The target was a nuclear transport factor 2 family protein from Mycobacteriaceae, with this sequence: MSTQKDVVRRYTDGFRTGDLAAIVSCLAPDVVWALHGEKTLVGRDAFAAEADTGGGPAPDLHLDRLIEEGDTVAVVGHGSVALVDGPVDFVYSEVFTFTDGLVSRLDTFHVWRSVSRSSRPTCRVGRRTTR

The starting design was a minibinder of 89 residues: MEVREYYFPLTRGGYWYALGMAVRRSGNPELAEIFDQVRDAVLSREGEERLEYLERLIERVLDLPMSRRERRIARFLLRIVRRARRRRR

Structure prediction before any mutation:
């Protein structure tokens, strides 16, 4: 059994339970978190601050595939988080790079599947419907 | 379209951004202002008096006429405020 894949599972469980200590236990002290399209964070403290929503409900997360090569584990996953109009679904991929058994770099890529369950895209340019 | 801001919803930044977009889609500026105050109070960790004020404010707002969606938003924000108050005790 892969020890690095088990670290990824423990890390993911930390988000499910809101257990920041469990999440941080997976990280190298100088970890780099690249949230592609948004920002890059360095260090456990910055990581933990960004990982804590401060009041959001627990997400529903699923690890669909874990692919390991050398010191790297790539994840394809999906999940949902509760918002005012119900769950908002997303898919994501993350690439965990390990140094000495700890995550030293995390590259996160995500795509929203839906922002609102009441909305459906049309084939029109600039999907914007007004009444 | 509100969905083209690509923030990860599991993070502090991404979650509050997505929630804010959902609130603003209601078209109710008073709820949007309440959302901003709730976000600031929760994330500042200095907001116990503000959280207590916001809880009471939202409870009063829920006594007013509003659409079903507006009421759902107000109740959602009230749950967030109450959860935040419990976490600080």

The site combined a largely hydrophobic patch of the target, including Phe15, Trp33, Pro59, Phe90 and Trp112, with the charged Glu38, Lys39 and Glu50 and two loop segments, Asp52 to Pro57 and Leu83 to Asp85. Binder residues 6 to 11 formed a loop across the patch, while helices 1 and 4 met the two target loops. All structures and outcomes here were computed rather than measured, so every statement about binding is a prediction drawn from a modelled interface.

## Positions 10 and 76

The first mutant changed binder leucine 10 to tyrosine and phenylalanine 76 to tyrosine, and was predicted to bind better than the starting design. In the loop, Tyr10 still lay against target Phe15, Pro59 and Phe90, though no longer Leu61. On helix 4, Tyr76 stayed against target Leu83 and Val84 and gained a hydrogen bond to the Ala82 backbone. A hydroxyl that satisfies a backbone group without sacrificing ring packing is a plausible benefit, but neither mutation was tested alone. Both were carried forward.

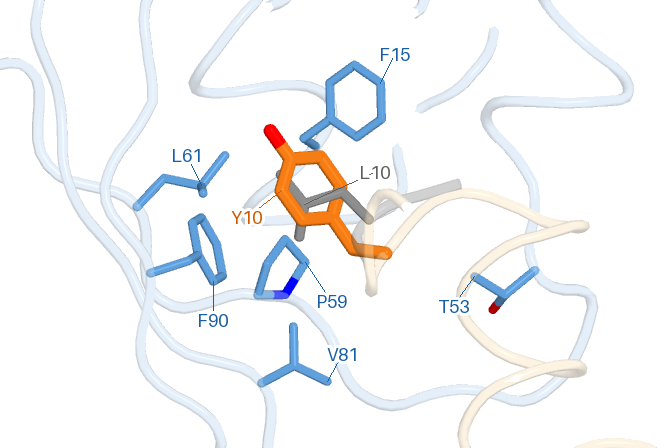
Leucine 10 (gray) to tyrosine (orange), with target residues including Phe15, Pro59, Leu61 and Phe90 in blue. Throughout, dashed lines are the polar contacts of just the one model drawn; only those that persist from model to model count as bonds in the text.

## Aspartate at position 13

Predicted affinity rose again when glycine 13 was changed to aspartate in binder helix 1. The backbone hydrogen bond to target Glu50 remained, and the new side chain rested against that residue and formed a salt bridge with target Lys39. Binder Arg12 also gained a salt bridge to Glu50, while losing hydrogen bonds to the target backbone at Ala49 and Asp52. The new ion pairs probably outweighed the cost of placing an acid near target Glu38 and Glu50. Asp13 was kept.

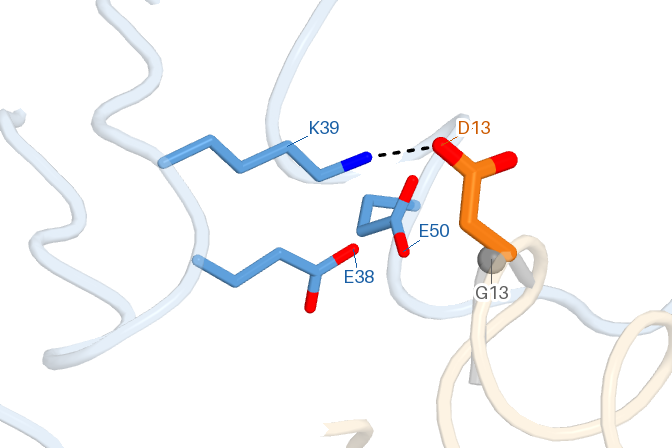
Glycine 13 to aspartate, beside target Glu38, Lys39 and Glu50.

## Arginine at position 13

Changing the binder's aspartate 13 to arginine was predicted to be damaging. Arg13 kept the backbone hydrogen bond to target Glu50 and paired with target Glu38, but the bridge to Lys39 disappeared, as did that between binder Arg12 and Glu50. Although two nearby acids might seem to invite a positive charge, the particular pairings apparently mattered more than net charge. Asp13 stayed.

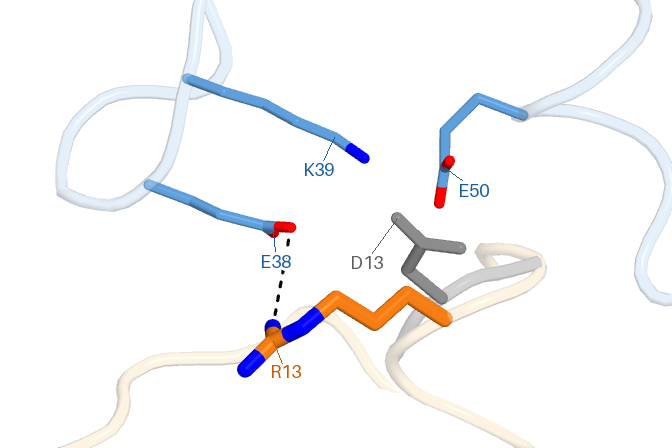
Aspartate 13 to arginine, beside target Glu38, Lys39 and Glu50.

## Positions 5 and 22

Together, glutamate 5 to arginine and alanine 22 to glutamate were expected to enhance affinity. Binder loop position 5 had no lasting contact with the target in either form. On helix 1, Ala22 had only grazed target Val84 and Asp85, whereas Glu22 lay against Leu83 and Val84 and hydrogen-bonded to the Val84 backbone, despite the nearby negative charge of Asp85. Binder Leu19 and Arg72 lost their contacts with Val84. The longer reach at position 22 may have helped, although a contribution from the charge reversal at position 5 could not be excluded. Both mutations entered the best design so far.

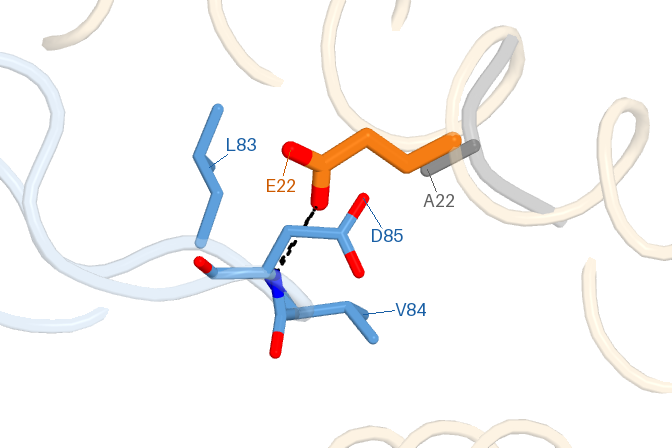
Alanine 22 to glutamate, with target Leu83, Val84 and Asp85.

## Positions 22 and 72

With glutamate 22 changed to tryptophan and arginine 72 to methionine, the modelled interaction got weaker. Trp22 lay against target Val84 and Asp85 without the backbone hydrogen bond, and Met72, on helix 4, made no stable contact in place of the salt bridge to Asp85. Binder Arg69 also lost its bridge to Asp85, and Ile73 its contact with Val84. Depriving that target acid of two partners was a likely cost, though the two mutations were not separated. Neither was kept.

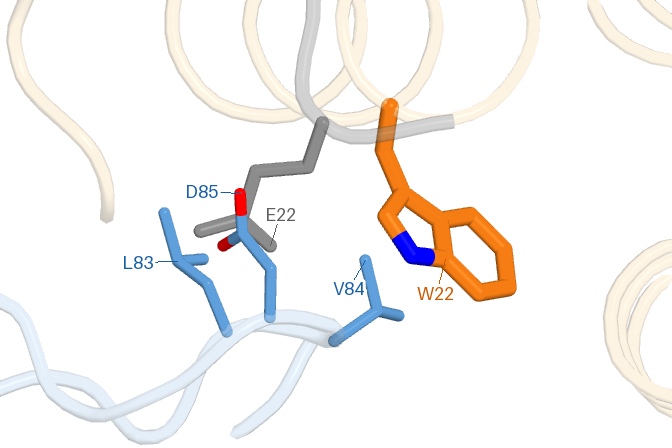
Glutamate 22 to tryptophan, with target Leu83, Val84 and Asp85.

## Position 42

Valine 42 to isoleucine, in binder helix 2, was predicted to be tolerated without gain. Both branched side chains touched target Gly54, and the extra carbon found no new partner. Val42 was retained.

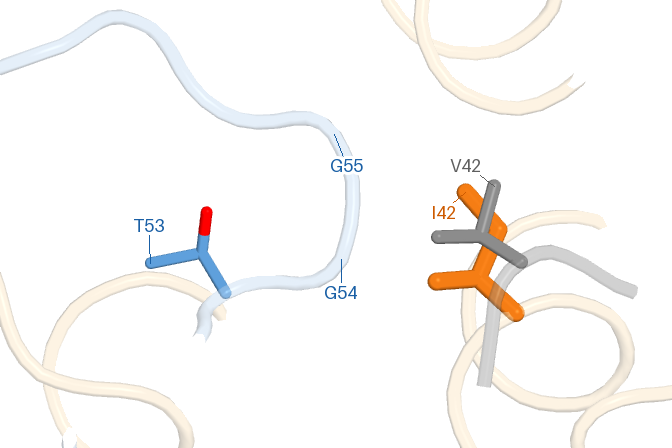
Valine 42 to isoleucine, near target Thr53, Gly54 and Gly55.

## Positions 8 and 73

A mutant combining phenylalanine 8 to leucine with isoleucine 73 to valine was predicted to bind about as well as the best design so far. In the binder loop, Leu8 kept contact with target Thr108 and His110 but not with Leu35 or Glu38. On helix 4, Val73 still reached target Val84. Binder Tyr7 gained a backbone hydrogen bond to His110, and Tyr10 a contact with target Val81. Smaller hydrophobic residues seemed sufficient, but neither was adopted.

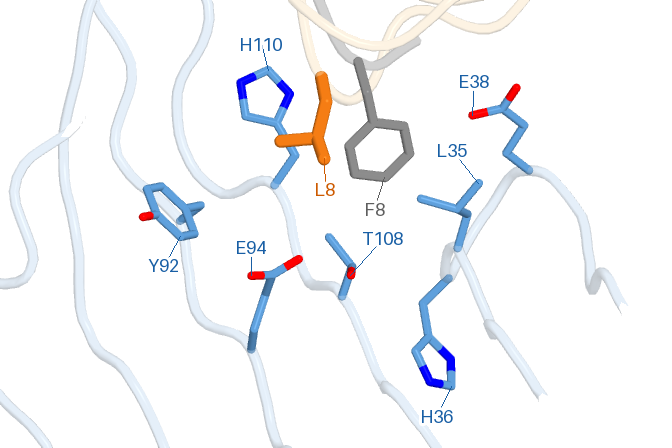
Phenylalanine 8 to leucine, with target residues including Leu35, Glu38, Thr108 and His110.

## Position 15

Predicted affinity held steady when tyrosine 15 was changed to phenylalanine in binder helix 1. Either ring sat against target Thr53, Gly56, Pro57 and Leu83, suggesting that the hydroxyl added little. Binder Arg72 regained its hydrogen bond to the target's Val84 backbone, without evident benefit. Tyr15 remained.

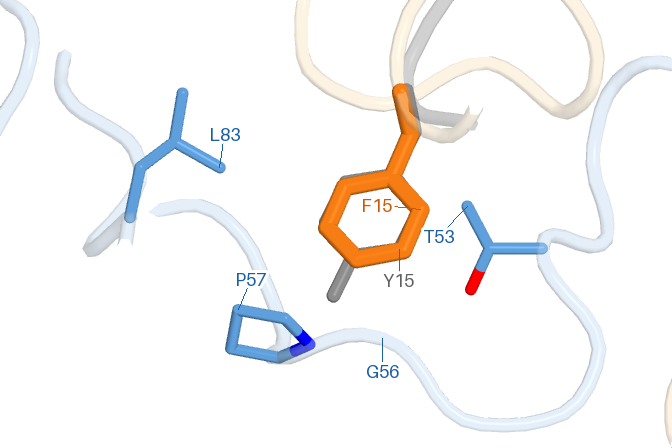
Tyrosine 15 to phenylalanine, among target Thr53, Gly56, Pro57 and Leu83.

## Phenylalanine 15 with valine 73

Pairing tyrosine 15 to phenylalanine with isoleucine 73 to valine was predicted to be neutral. Phe15 preserved the ring's contacts and Val73 the contact with target Val84, while binder Tyr10 additionally touched target His110. The trimmed side chains apparently did the same work as the originals, and the mutant was set aside.

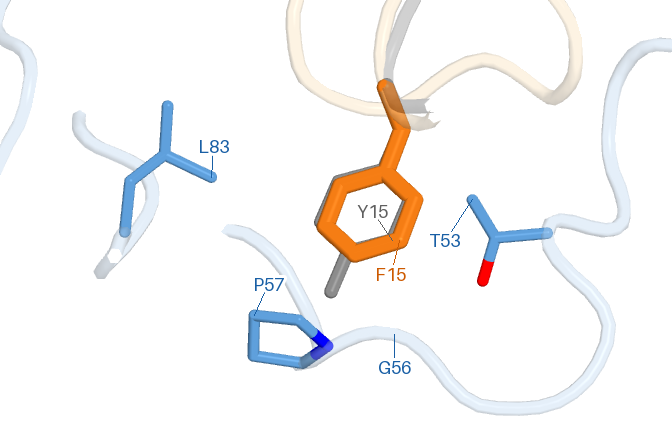
Tyrosine 15 to phenylalanine in the double mutant, with target Thr53, Gly56, Pro57 and Leu83.

## Position 66

Methionine 66 to leucine left the modelled interaction much as it was. This binder loop position had no persistent target contact with either side chain, consistent with the lack of effect. Met66 was kept.

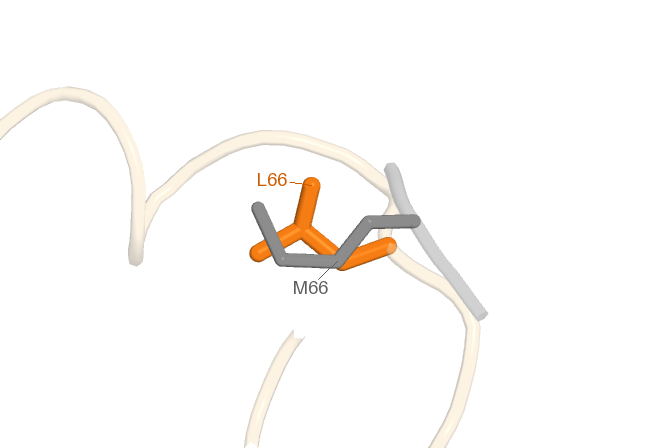
Methionine 66 to leucine, with no target residue near enough to show.

## Position 22

Shortening glutamate 22 to aspartate was expected to make little difference to affinity. Asp22 still touched target Val84 but lost the hydrogen bond to its backbone and the contact with Leu83, and binder Arg25 lost a salt bridge to target Asp85. The acid was also no longer close to Asp85, so reduced repulsion may have offset these losses. The hydrogen bond from Glu22 thus appeared dispensable, although the glutamate stayed.

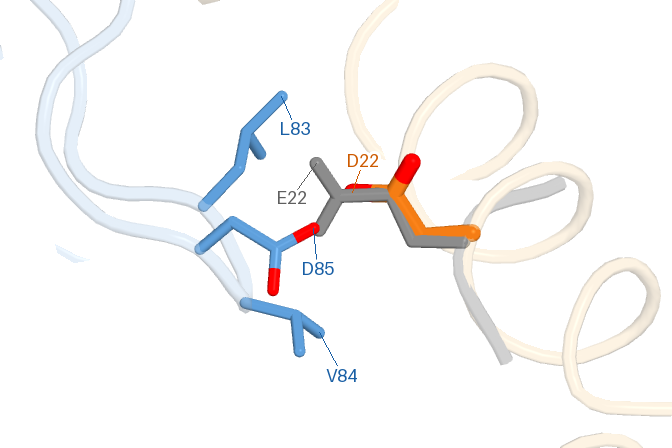
Glutamate 22 to aspartate, with target Leu83, Val84 and Asp85.

## Position 2

Glutamate 2 to aspartate, near the binder's amino terminus, was predicted to be tolerated. The charge was conserved, and neither residue engaged the target consistently. The best design so far was unchanged.

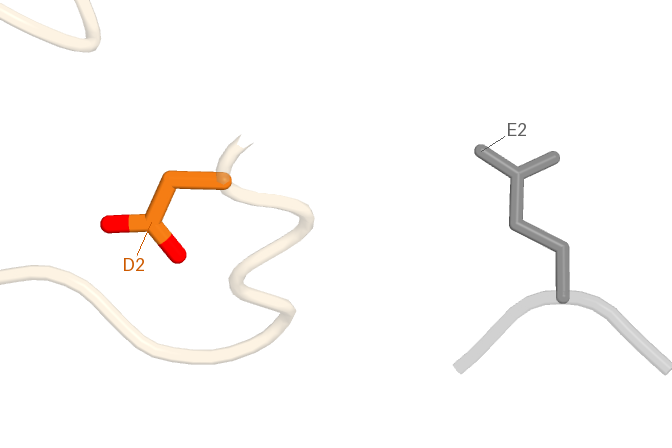
Glutamate 2 to aspartate, with the earlier binder superimposed on the new pose and no target residue close enough to draw.

## Positions 12 and 87

Predicted affinity fell when arginine 12 was changed to glutamine and arginine 87 to tyrosine. On helix 1, Gln12 hydrogen-bonded to the target backbone at Ala49 and Asp52 but could not keep the salt bridge to Glu50. On helix 4, Arg87 had paired with target Asp52 and both touched and hydrogen-bonded to Gly54, whereas Tyr87 made no lasting contact. Each mutation removed an ion pair with a target acid, so either or both could have been responsible. Both arginines were retained.

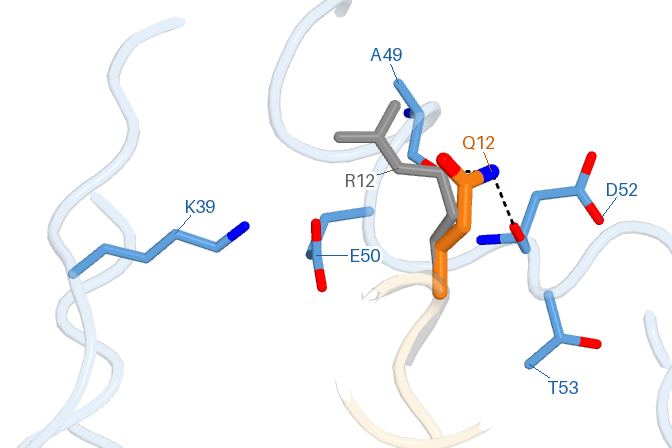
Arginine 12 to glutamine, with target Lys39, Ala49, Glu50, Asp52 and Thr53.

## Positions 18 and 87

The mutant carrying alanine 18 to isoleucine and arginine 87 to lysine was predicted to bind much like the best design so far. On helix 1, Ala18 had only brushed target Leu83, while Ile18 reached Trp112. Lys87 kept the salt bridge to target Asp52 but lost the Gly54 contacts. Elsewhere, binder Tyr6 and Tyr10 gained contacts and Arg25 lost its bridge to target Asp85. Positive charge may have been the main requirement at position 87, though Ile18 could have masked a loss. Neither mutation was carried forward.

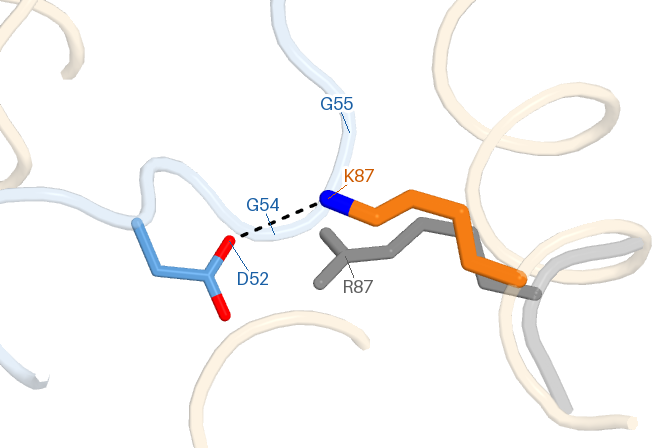
Arginine 87 to lysine, with target Asp52, Gly54 and Gly55.

## Position 8

On its own, phenylalanine 8 to leucine was predicted to be tolerated. Leu8 again held target Thr108 and His110 while giving up Leu35 and Glu38. Binder Tyr6 and Arg12 also lost contact with target Gly37 and Ala49, respectively. These contacts seemed to contribute little, but with no gain Phe8 remained.

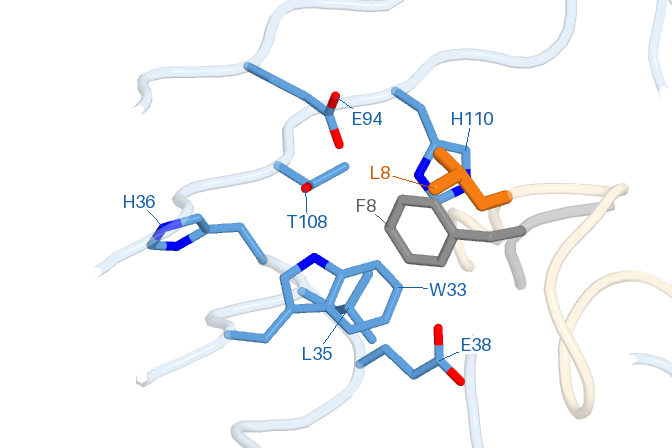
Phenylalanine 8 to leucine alone, with target residues including Leu35, Glu38, Thr108 and His110.

## Positions 5 and 7

Changing arginine 5 to glycine and tyrosine 7 to histidine in the binder loop left predicted affinity about level. Gly5 grazed target Gly37, where Arg5 had had no regular partner. His7 lay against target Trp112, as the tyrosine had, and added a backbone hydrogen bond to His110. Either ring apparently served, and neither mutation was kept.

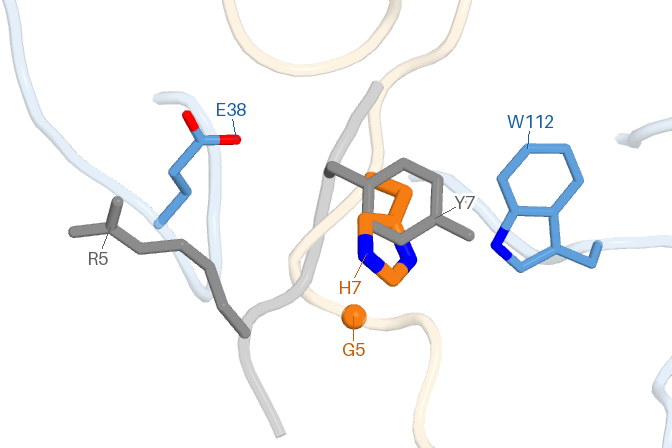
Tyrosine 7 to histidine and arginine 5 to glycine, with target Glu38 and Trp112.

## Positions 6 and 15

The modelled interaction was essentially unchanged by tyrosine 6 to arginine together with tyrosine 15 to phenylalanine. In the binder loop, Arg6 kept the contact with target Gly37 and the hydrogen bond to the His110 backbone, but lost the tyrosine's other interactions with His110, Val111 and Trp112. Phe15 matched the contacts of Tyr15. The contacts did not explain why the losses cost so little. Both tyrosines stayed.

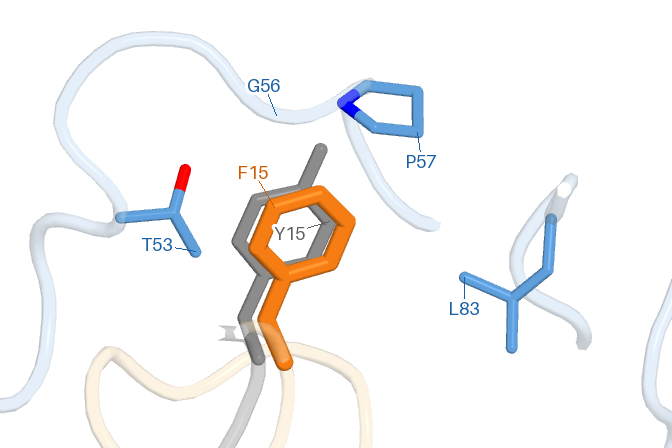
Tyrosine 15 to phenylalanine in this mutant, with target Thr53, Gly56, Pro57 and Leu83.

## Lysine 15 with valine 73

Tyrosine 15 to lysine, combined with isoleucine 73 to valine, was expected to reduce affinity. Lys15 touched target Thr53 and hydrogen-bonded to the Pro57 backbone, but lost the ring's packing against Gly56, Pro57 and Leu83. Binder Arg87 also let go of target Gly54, while Val73 still met Val84. The earlier mutant with Phe15 and Val73 had been predicted to be neutral and differed only at position 15, which pointed to the lysine. A flexible, charged chain probably could not replace a flat ring between the two target loops. The mutant was discarded.

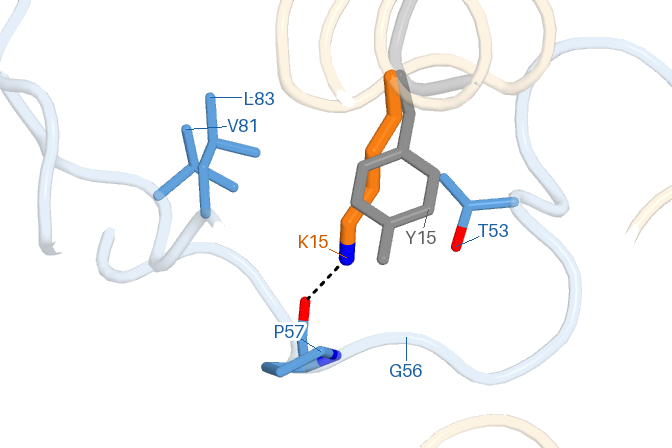
Tyrosine 15 to lysine, with target Thr53, Gly56, Pro57, Val81 and Leu83.

## The resulting design and the target's preferences

The best design overall had this sequence: MEVRRYYFPYTRDGYWYALGMEVRRSGNPELAEIFDQVRDAVLSREGEERLEYLERLIERVLDLPMSRRERRIARYLLRIVRRARRRRR

It carried glutamate 5 to arginine, leucine 10 to tyrosine, glycine 13 to aspartate, alanine 22 to glutamate and phenylalanine 76 to tyrosine. It was predicted to bind far better than the starting design, and its interface was modelled with confidence.

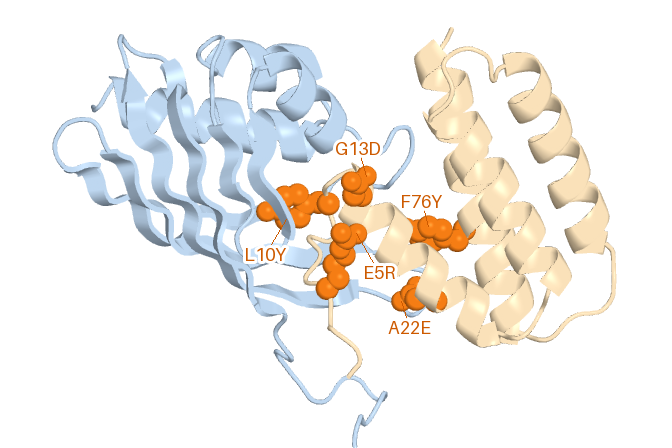
The final complex, with the target in pale blue, the binder in pale orange and the side chains that differ from the start as orange spheres.

The predictions favored a binder whose loop, from Tyr6 to Thr11, covered the target's hydrophobic patch, with Tyr10 against Phe15, Pro59 and Phe90. This loop allowed some latitude, accepting leucine at position 8 and, in double mutants, arginine at 6 or histidine at 7. Binder position 15 called for an aromatic ring, with or without a hydroxyl. Around target Ala82 to Val84, the favored arrangement comprised binder Tyr76, a branched hydrophobic residue at 73 and either acid at 22, although Tyr10, Tyr76 and Glu22 were each introduced as one of a pair of mutations.

The predictions also favored charges matched to individual partners: binder Asp13 with target Lys39, Arg12 with target Glu50, a positive residue at 87 with target Asp52, and arginines 25, 69 and 72 around target Asp85. Conservative changes at binder positions 2, 42 and 66 offered no predicted gain. The models argued against arginine at 13, lysine at 15, and the combinations of Trp22 with Met72 and Gln12 with Tyr87, both of which removed salt bridges to the target's acids.